A helical stretch and a neighboring strand form the surface this antibody Fv covers on its target, a stress-response A/B barrel domain-containing protein from Microbotryomycetes. Much of the patch is nonpolar, with a few charged side chains among the greasy ones.

Target sequence: MVVHHIVLFKLKPELTQEQRDTFLPICQEGLAKVPYGTSDAMGPPIYDAKAAGYEYGLYRQLKDIEEFQAYRACPEHMSLITGIVAERVAEMVSFQIEA

Starting binder: VH: QVQLVQSGAEVKKPGSSVKVSCKASGGTLSVFLVNWVRQAPGQGLEWMGGITPIERSINYAQKFQGRVTITADKSTSTAYMELSSLRSEDTAVYYCARILQFGPEPDDDDFVWGQGTTVTVSS VL: QSVLTQPPSASGTPGQRVTISCSGSSSSSKRSYINWYQQLPGTAPKLLIYDNKRQPSGVPDRFSGSKSGTSASLAISGLQSEDEADYYCAAIDIYTEKMVFGGGIKLTVL

The predicted pose of the binder on its target:
Amino acid sequence: MVVHHIVLFKLKPELTQEQRDTFLPICQEGLAKVPYGTSDAMGPPIYDAKAAGYEYGLYRQLKDIEEFQAYRACPEHMSLITGIVAERVAEMVSFQIEA
Amino acid sequence: QVQLVQSGAEVKKPGSSVKVSCKASGGTLSVFLVNWVRQAPGQGLEWMGGITPIERSINYAQKFQGRVTITADKSTSTAYMELSSLRSEDTAVYYCARILQFGPEPDDDDFVWGQGTTVTVSS
Amino acid sequence: QSVLTQPPSASGTPGQRVTISCSGSSSSSKRSYINWYQQLPGTAPKLLIYDNKRQPSGVPDRFSGSKSGTSASLAISGLQSEDEADYYCAAIDIYTEKMVFGGGIKLTVL
Repeated sequence: MVVHHIVLFKLKPELTQEQRDTFLPICQEGLAKVPYGTSDAMGPPIYDAKAAGYEYGLYRQLKDIEEFQAYRACPEHMSLITGIVAERVAEMVSFQIEA
Repeated sequence: QVQLVQSGAEVKKPGSSVKVSCKASGGTLSVFLVNWVRQAPGQGLEWMGGITPIERSINYAQKFQGRVTITADKSTSTAYMELSSLRSEDTAVYYCARILQFGPEPDDDDFVWGQGTTVTVSS
Repeated sequence: QSVLTQPPSASGTPGQRVTISCSGSSSSSKRSYINWYQQLPGTAPKLLIYDNKRQPSGVPDRFSGSKSGTSASLAISGLQSEDEADYYCAAIDIYTEKMVFGGGIKLTVL
């Protein structure tokens, strides 16, 4: 079954405007290097009022749970986690469904 | 190199609470799973619970549910474990351990244990 | 609640291959993964094996892990006197990230 992987981000309030503005393109560049998953999308919410303060969402498809685990563990993904995510993200939600 | 530095040894009376701290130096805690594990004298390792601070994901072992509270302060890179209603059986060394979830080739820095905090519960 | 059972002790002689077992009440091998820890007296545990069979850097190749069904094994080849320690398996649930330790096994090197 396909894994639909969803992540929502709240950035740290103390970031500079440049750090806020570059979060999306840096993440998009890093995600493009990840060799697992397809159909990715990342961007801000259409409706801020209903987004509960989350500033960005990420969507990615993995063909099954085994590919999702490979995605999580690969060096390209972990570089994002220990790099820009650890550096700029205050809070995140990670949510997956199989369908 | 990342180090986890825990608070000092404590002597507690039955019925009281203890709060042990675990501070990361040379690195961060926010994106890691931080586990709390205890070991009574002459006994094995016992998982108490864990937290991934950036996700606010907190899990407790069923045995400790209702007595243990695990928190983290991302601004100080410090995790905390508080155990309430202490009994003599809670005498143990309490460890924190920082774990990066699955990585392809983790090194020693990705799996770091604190030095341990001895908690003695006696009348 | 998962339970992991380890024999209380094992022994071997230098140069021997020793296998340490760990078995669990969890029958779903795909849902959990096994870590192995070494603990020398008076010290914090040290990770030897993660994700059933993988080694962090700095762990000698003579330590190997395997998992089949509800059973897991740590093999130590070329046994050395410094391998005398307590060894723990732990199961981590992939979905909940909850963890359980085995009772531990004392390895004596004769």

All structures and binding effects here are computed predictions that only experiments could confirm. Numbering runs sequentially along each chain, and binder residues are marked VH or VL.

Step 1 makes the replacement VH L100M in CDR-H3, where the leucine rests against target M78. Predicted binding is about the same, so the parent sequence, the best design so far, keeps leucine. Methionine touches the same helical residue, suggesting that a flexible nonpolar chain of similar size can do the job.

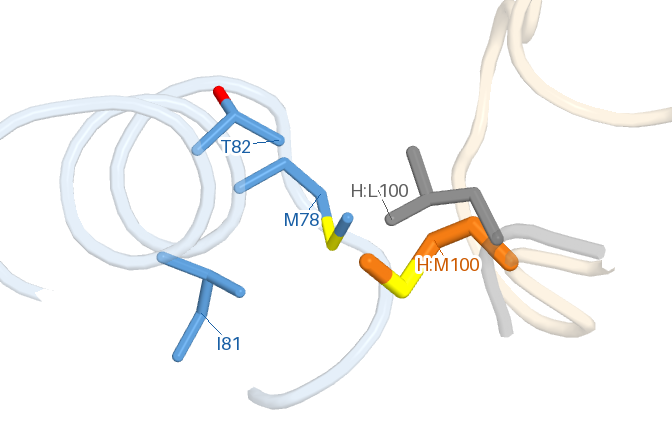
VH L100M, with the old side chain in gray, the new one in orange, and target M78, I81 and T82 in blue. Each close-up shows one of several predicted models, with close polar atoms joined by dashes; the discussion ignores those that don't recur across predictions.

Step 2 tries VH F102N, replacing a CDR-H3 ring that lies against target A73. The variant is predicted to bind far more weakly. It has no reliably modelled position on the target, perhaps because a small polar amide cannot cover the helix as a broad ring does.

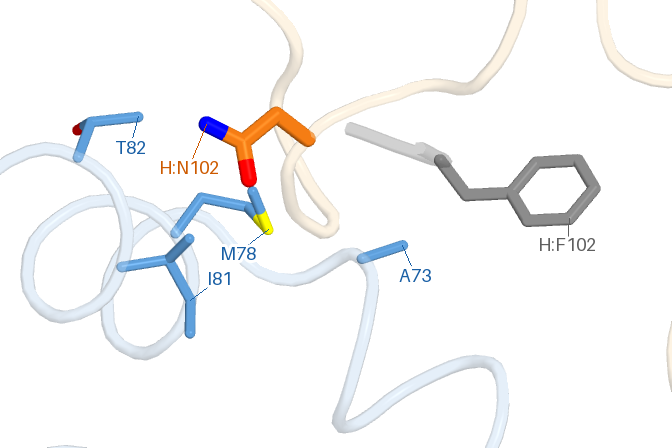
VH F102N laid onto the parent's pose, beside target A73, M78, I81 and T82.

Step 3 combines VH I54L/Q101S/P104I with VL K30L. In CDR-H2, VH I54 nestles against target V89, E91 and M92 and makes a backbone hydrogen bond with the last. VH P104 contacts target A73 and P75, while VH Q101 and VL K30 only graze target R72 and E66, respectively. The combination underperforms badly in silico, and its placement is uncertain. Disturbed packing at the strand or the helix could be responsible, but no single replacement can be blamed.

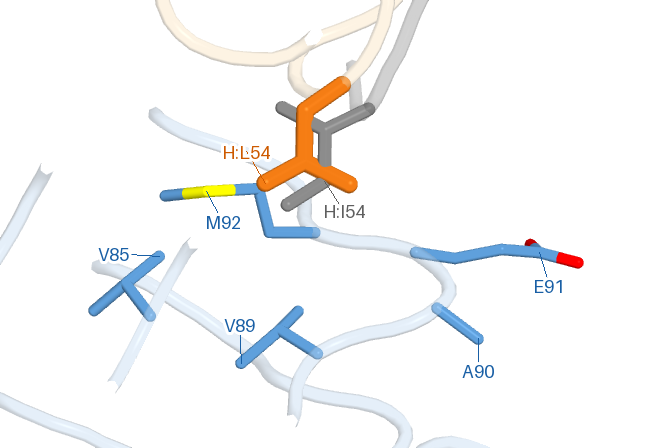
VH I54L with target V85, V89, A90, E91 and M92.

In step 4, VH P104E replaces the proline that meets target A73 and P75. Predicted binding is much weaker, with no dependable pose to inspect. Proline restricts the backbone, and this version of the loop may need that restraint.

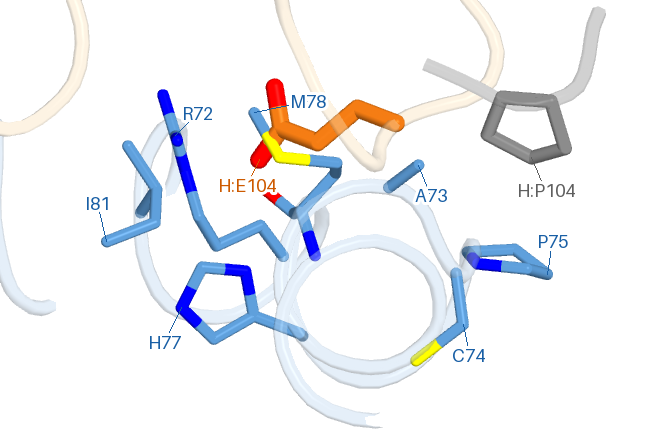
VH P104E laid onto the parent's pose, near target R72, A73, P75 and M78.

Step 5, VH L100I, swaps the leucine on target M78 for its isomer. This design is predicted to bind far more weakly, and its contacts cannot be trusted. Since methionine is tolerated, the likely issue is shape: isoleucine branches right beside the backbone, where it may crowd the loop.

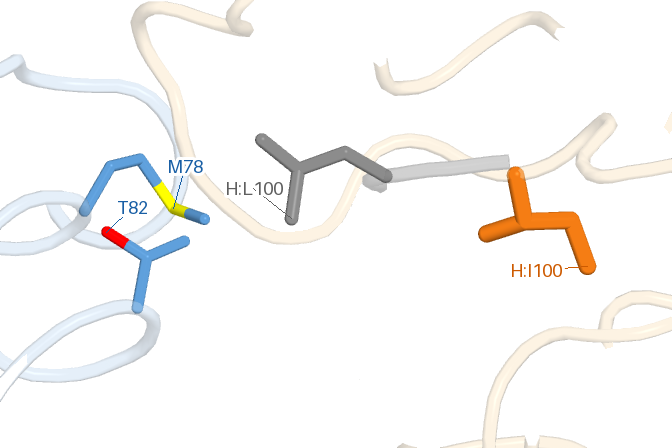
VH L100I laid onto the parent's pose, with target M78 and T82.

Step 6 returns to the proline beside target A73 and P75 with VH P104D. In silico it underperforms by a wide margin and settles into no clear binding mode. As with glutamate, trading a rigid ring for a charged side chain seems costly in this parent sequence.

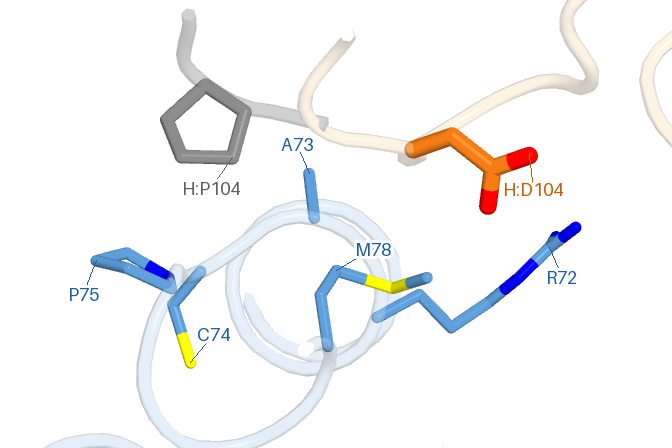
VH P104D laid onto the parent's pose, near target R72, A73, P75 and M78.

Step 7 makes VH G103A at a glycine that only brushes target A73 and M78. The variant is predicted to bind more tightly and becomes the parent sequence. Contacts do not explain the gain: the alanine has no steady partner, and a salt bridge between VL E97 and target R72 is lost. Alanine may help by narrowing the range of shapes CDR-H3 can adopt.

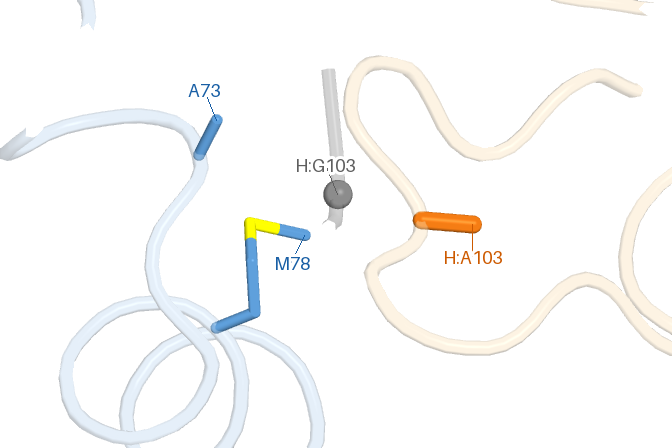
VH G103A beside target A73 and M78.

Step 8, VH F102Y, adds a hydroxyl to the ring that now lies against target R72 and A73. Predicted binding is essentially unchanged, and phenylalanine stays. Tyrosine preserves the packing and adds a hydrogen bond to target R72, which may only repay the cost of taking those polar groups away from water.

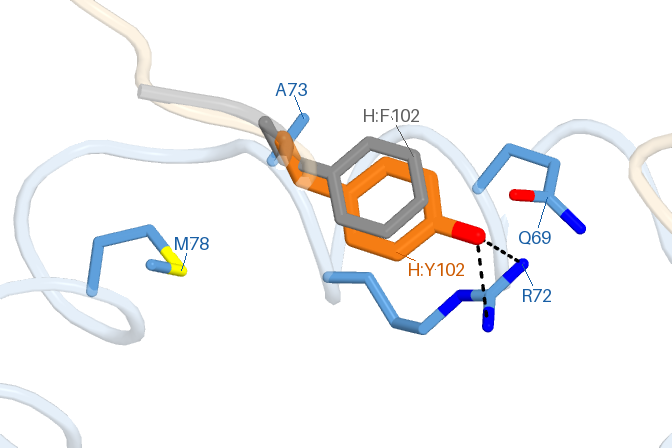
VH F102Y with target Q69, R72, A73 and M78.

Step 9 joins VH V31T/L100R/F102S to VL Y95T. In the parent sequence, VH V31 touches target I81 and A86, VH L100 meets target M78 and T82, VH F102 covers target R72 and A73, and VL Y95 leans on target Q69. The variant is predicted to bind much more weakly, and no convincing pose emerges. Putting small or charged polar groups at so many packing sites probably strips away too much nonpolar contact, though their separate effects are unknown.

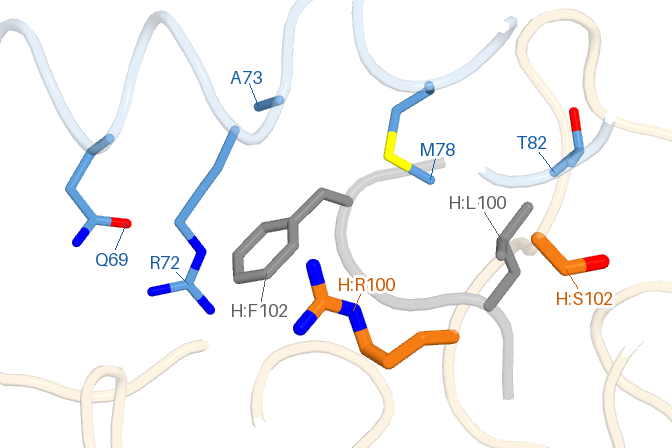
VH L100R/F102S laid onto the parent's pose, with target Q69, R72, A73, M78 and T82.

Step 10 tests VH R56K in CDR-H2, where arginine packs against target E91 on the strand and forms a salt bridge with it. The two designs perform alike in silico, so arginine remains. Lysine keeps both interactions, which suggests that the positive charge matters more than the group carrying it.

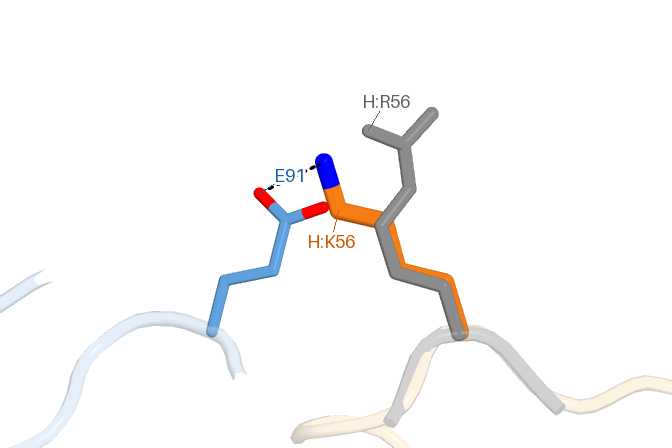
VH R56K next to target E91.

Step 11 pairs VH S30D/L100H/F102S with VL Y95S. VH S30 skims target A86, while the other positions rest on target M78 and T82, R72 and A73, and Q69, respectively. This set falls far behind in silico. The binder shifts, VH H100 just reaches target R72, and the other new residues have no lasting contact. VL R31 gains a salt bridge to target E98 and VL Y33 meets target Q69, but these apparently cannot make up for the lost packing.

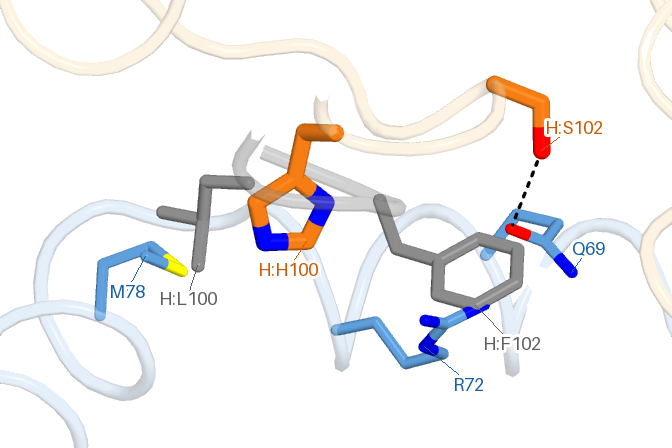
VH L100H/F102S with target Q69, R72 and M78, the parent binder laid onto the new pose.

Step 12 introduces VH V31M in CDR-H1, where valine fits against target I81 and A86. Binding is predicted to be far weaker. Methionine reaches the same residues, but VH L100 loses touch with target T82, while the salt bridge from VL E97 to target R72 returns. The longer side chain may nudge the binder out of its close fit along the helix.

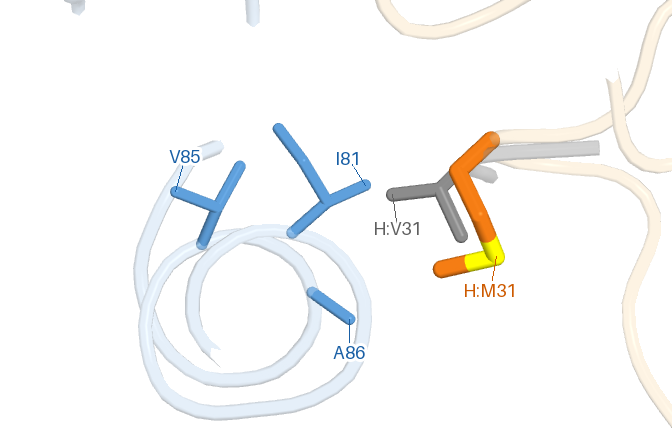
VH V31M beside target I81, V85 and A86.

Step 13 makes VL M99E at a CDR-L3 position with no persistent target contact. It outperforms the parent sequence in silico and is carried forward alongside VH G103A. Glutamate has no steady partner on the target either, so any explanation is indirect, such as a change in local charge or loop conformation.

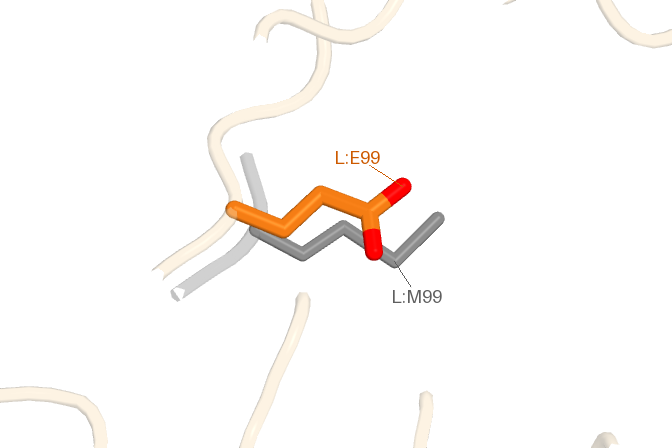
VL M99E, with no target residue close enough to be drawn.

Step 14 tries VH F102Y in this new background, where the ring still covers target R72 and A73. Predicted binding holds level, and the replacement is not kept. The packing survives, the hydrogen bond to target R72 forms again, and VL I94 picks up target Q69. Extra contacts evidently need not add up to a net gain.

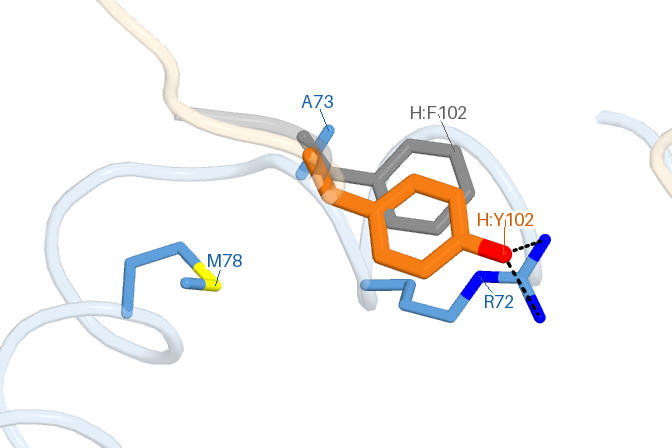
VH F102Y with target R72, A73 and M78.

Step 15 combines VH F102Y/P104E with VL P56F/Y95F. Beforehand, VH F102 lies on target R72 and A73, VH P104 sits against target P75 and M78, VL Y95 grazes target I65, and VL P56 in CDR-L2 has no regular contact. The variant is predicted to bind far more tightly and becomes the parent sequence.

VH Y102 now rests on target R72, VH E104 packs against target A73 and forms a backbone-to-backbone hydrogen bond with it, and VH A103 reaches target M78. Neither new VL phenylalanine holds a target contact. Unlike proline, glutamate has a backbone NH to donate, which may let the loop settle differently. Yet VH P104E alone underperforms badly in step 4, so its fit here probably depends on context, perhaps the neighboring alanine. The gain belongs to the whole set.

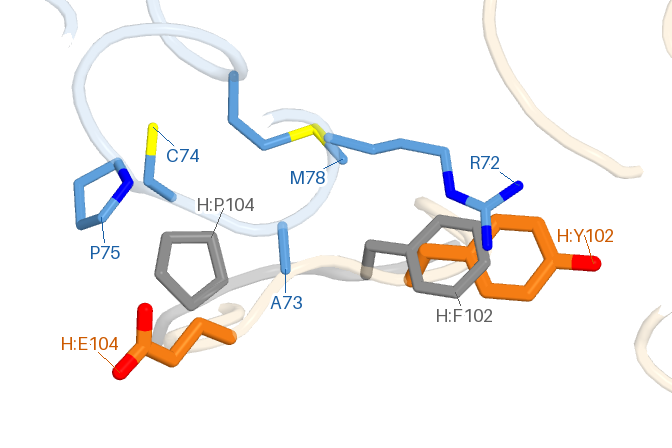
VH F102Y/P104E with target R72, A73, C74, P75 and M78.

This is the best design overall, carrying VH F102Y/G103A/P104E and VL P56F/Y95F/M99E. It is predicted to bind far more tightly than the starting binder, with a confidently modelled interface.

Final sequence: VH: QVQLVQSGAEVKKPGSSVKVSCKASGGTLSVFLVNWVRQAPGQGLEWMGGITPIERSINYAQKFQGRVTITADKSTSTAYMELSSLRSEDTAVYYCARILQYAEEPDDDDFVWGQGTTVTVSS VL: QSVLTQPPSASGTPGQRVTISCSGSSSSSKRSYINWYQQLPGTAPKLLIYDNKRQFSGVPDRFSGSKSGTSASLAISGLQSEDEADYYCAAIDIFTEKEVFGGGIKLTVL

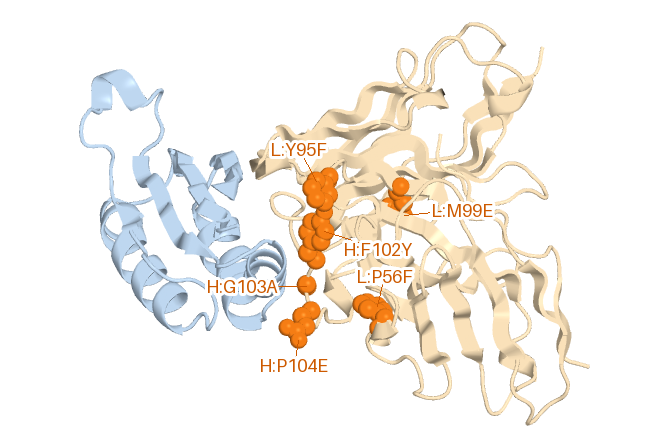
The whole final complex, with the target in pale blue, the binder in pale orange, and side chains that differ from the start as orange spheres.

For this target, the predictions favor an interface carried by VH. Along the strand, that means nonpolar packing and a backbone hydrogen bond between VH I54 and target M92, plus arginine or lysine at VH 56 facing target E91. Framework residue VH K74 adds a hydrogen bond to the backbone of target A90. On the helical surface, they favor compact valine at VH 31 against target I81, V85 and A86, leucine or methionine at VH 100 against target M78, and an aromatic ring at VH 102 by target R72. VH A103, E104 and E105 complete the contact at target M78, A73 and P75, respectively, while VL E99 appears to help indirectly.

The predictions disfavor a long side chain at VH 31, branching next to the backbone at VH 100, a small polar residue at VH 102, and making several packing positions polar at once. An acidic residue at VH 104 fares poorly in the starting loop, so glutamate there is best treated as part of the final combination.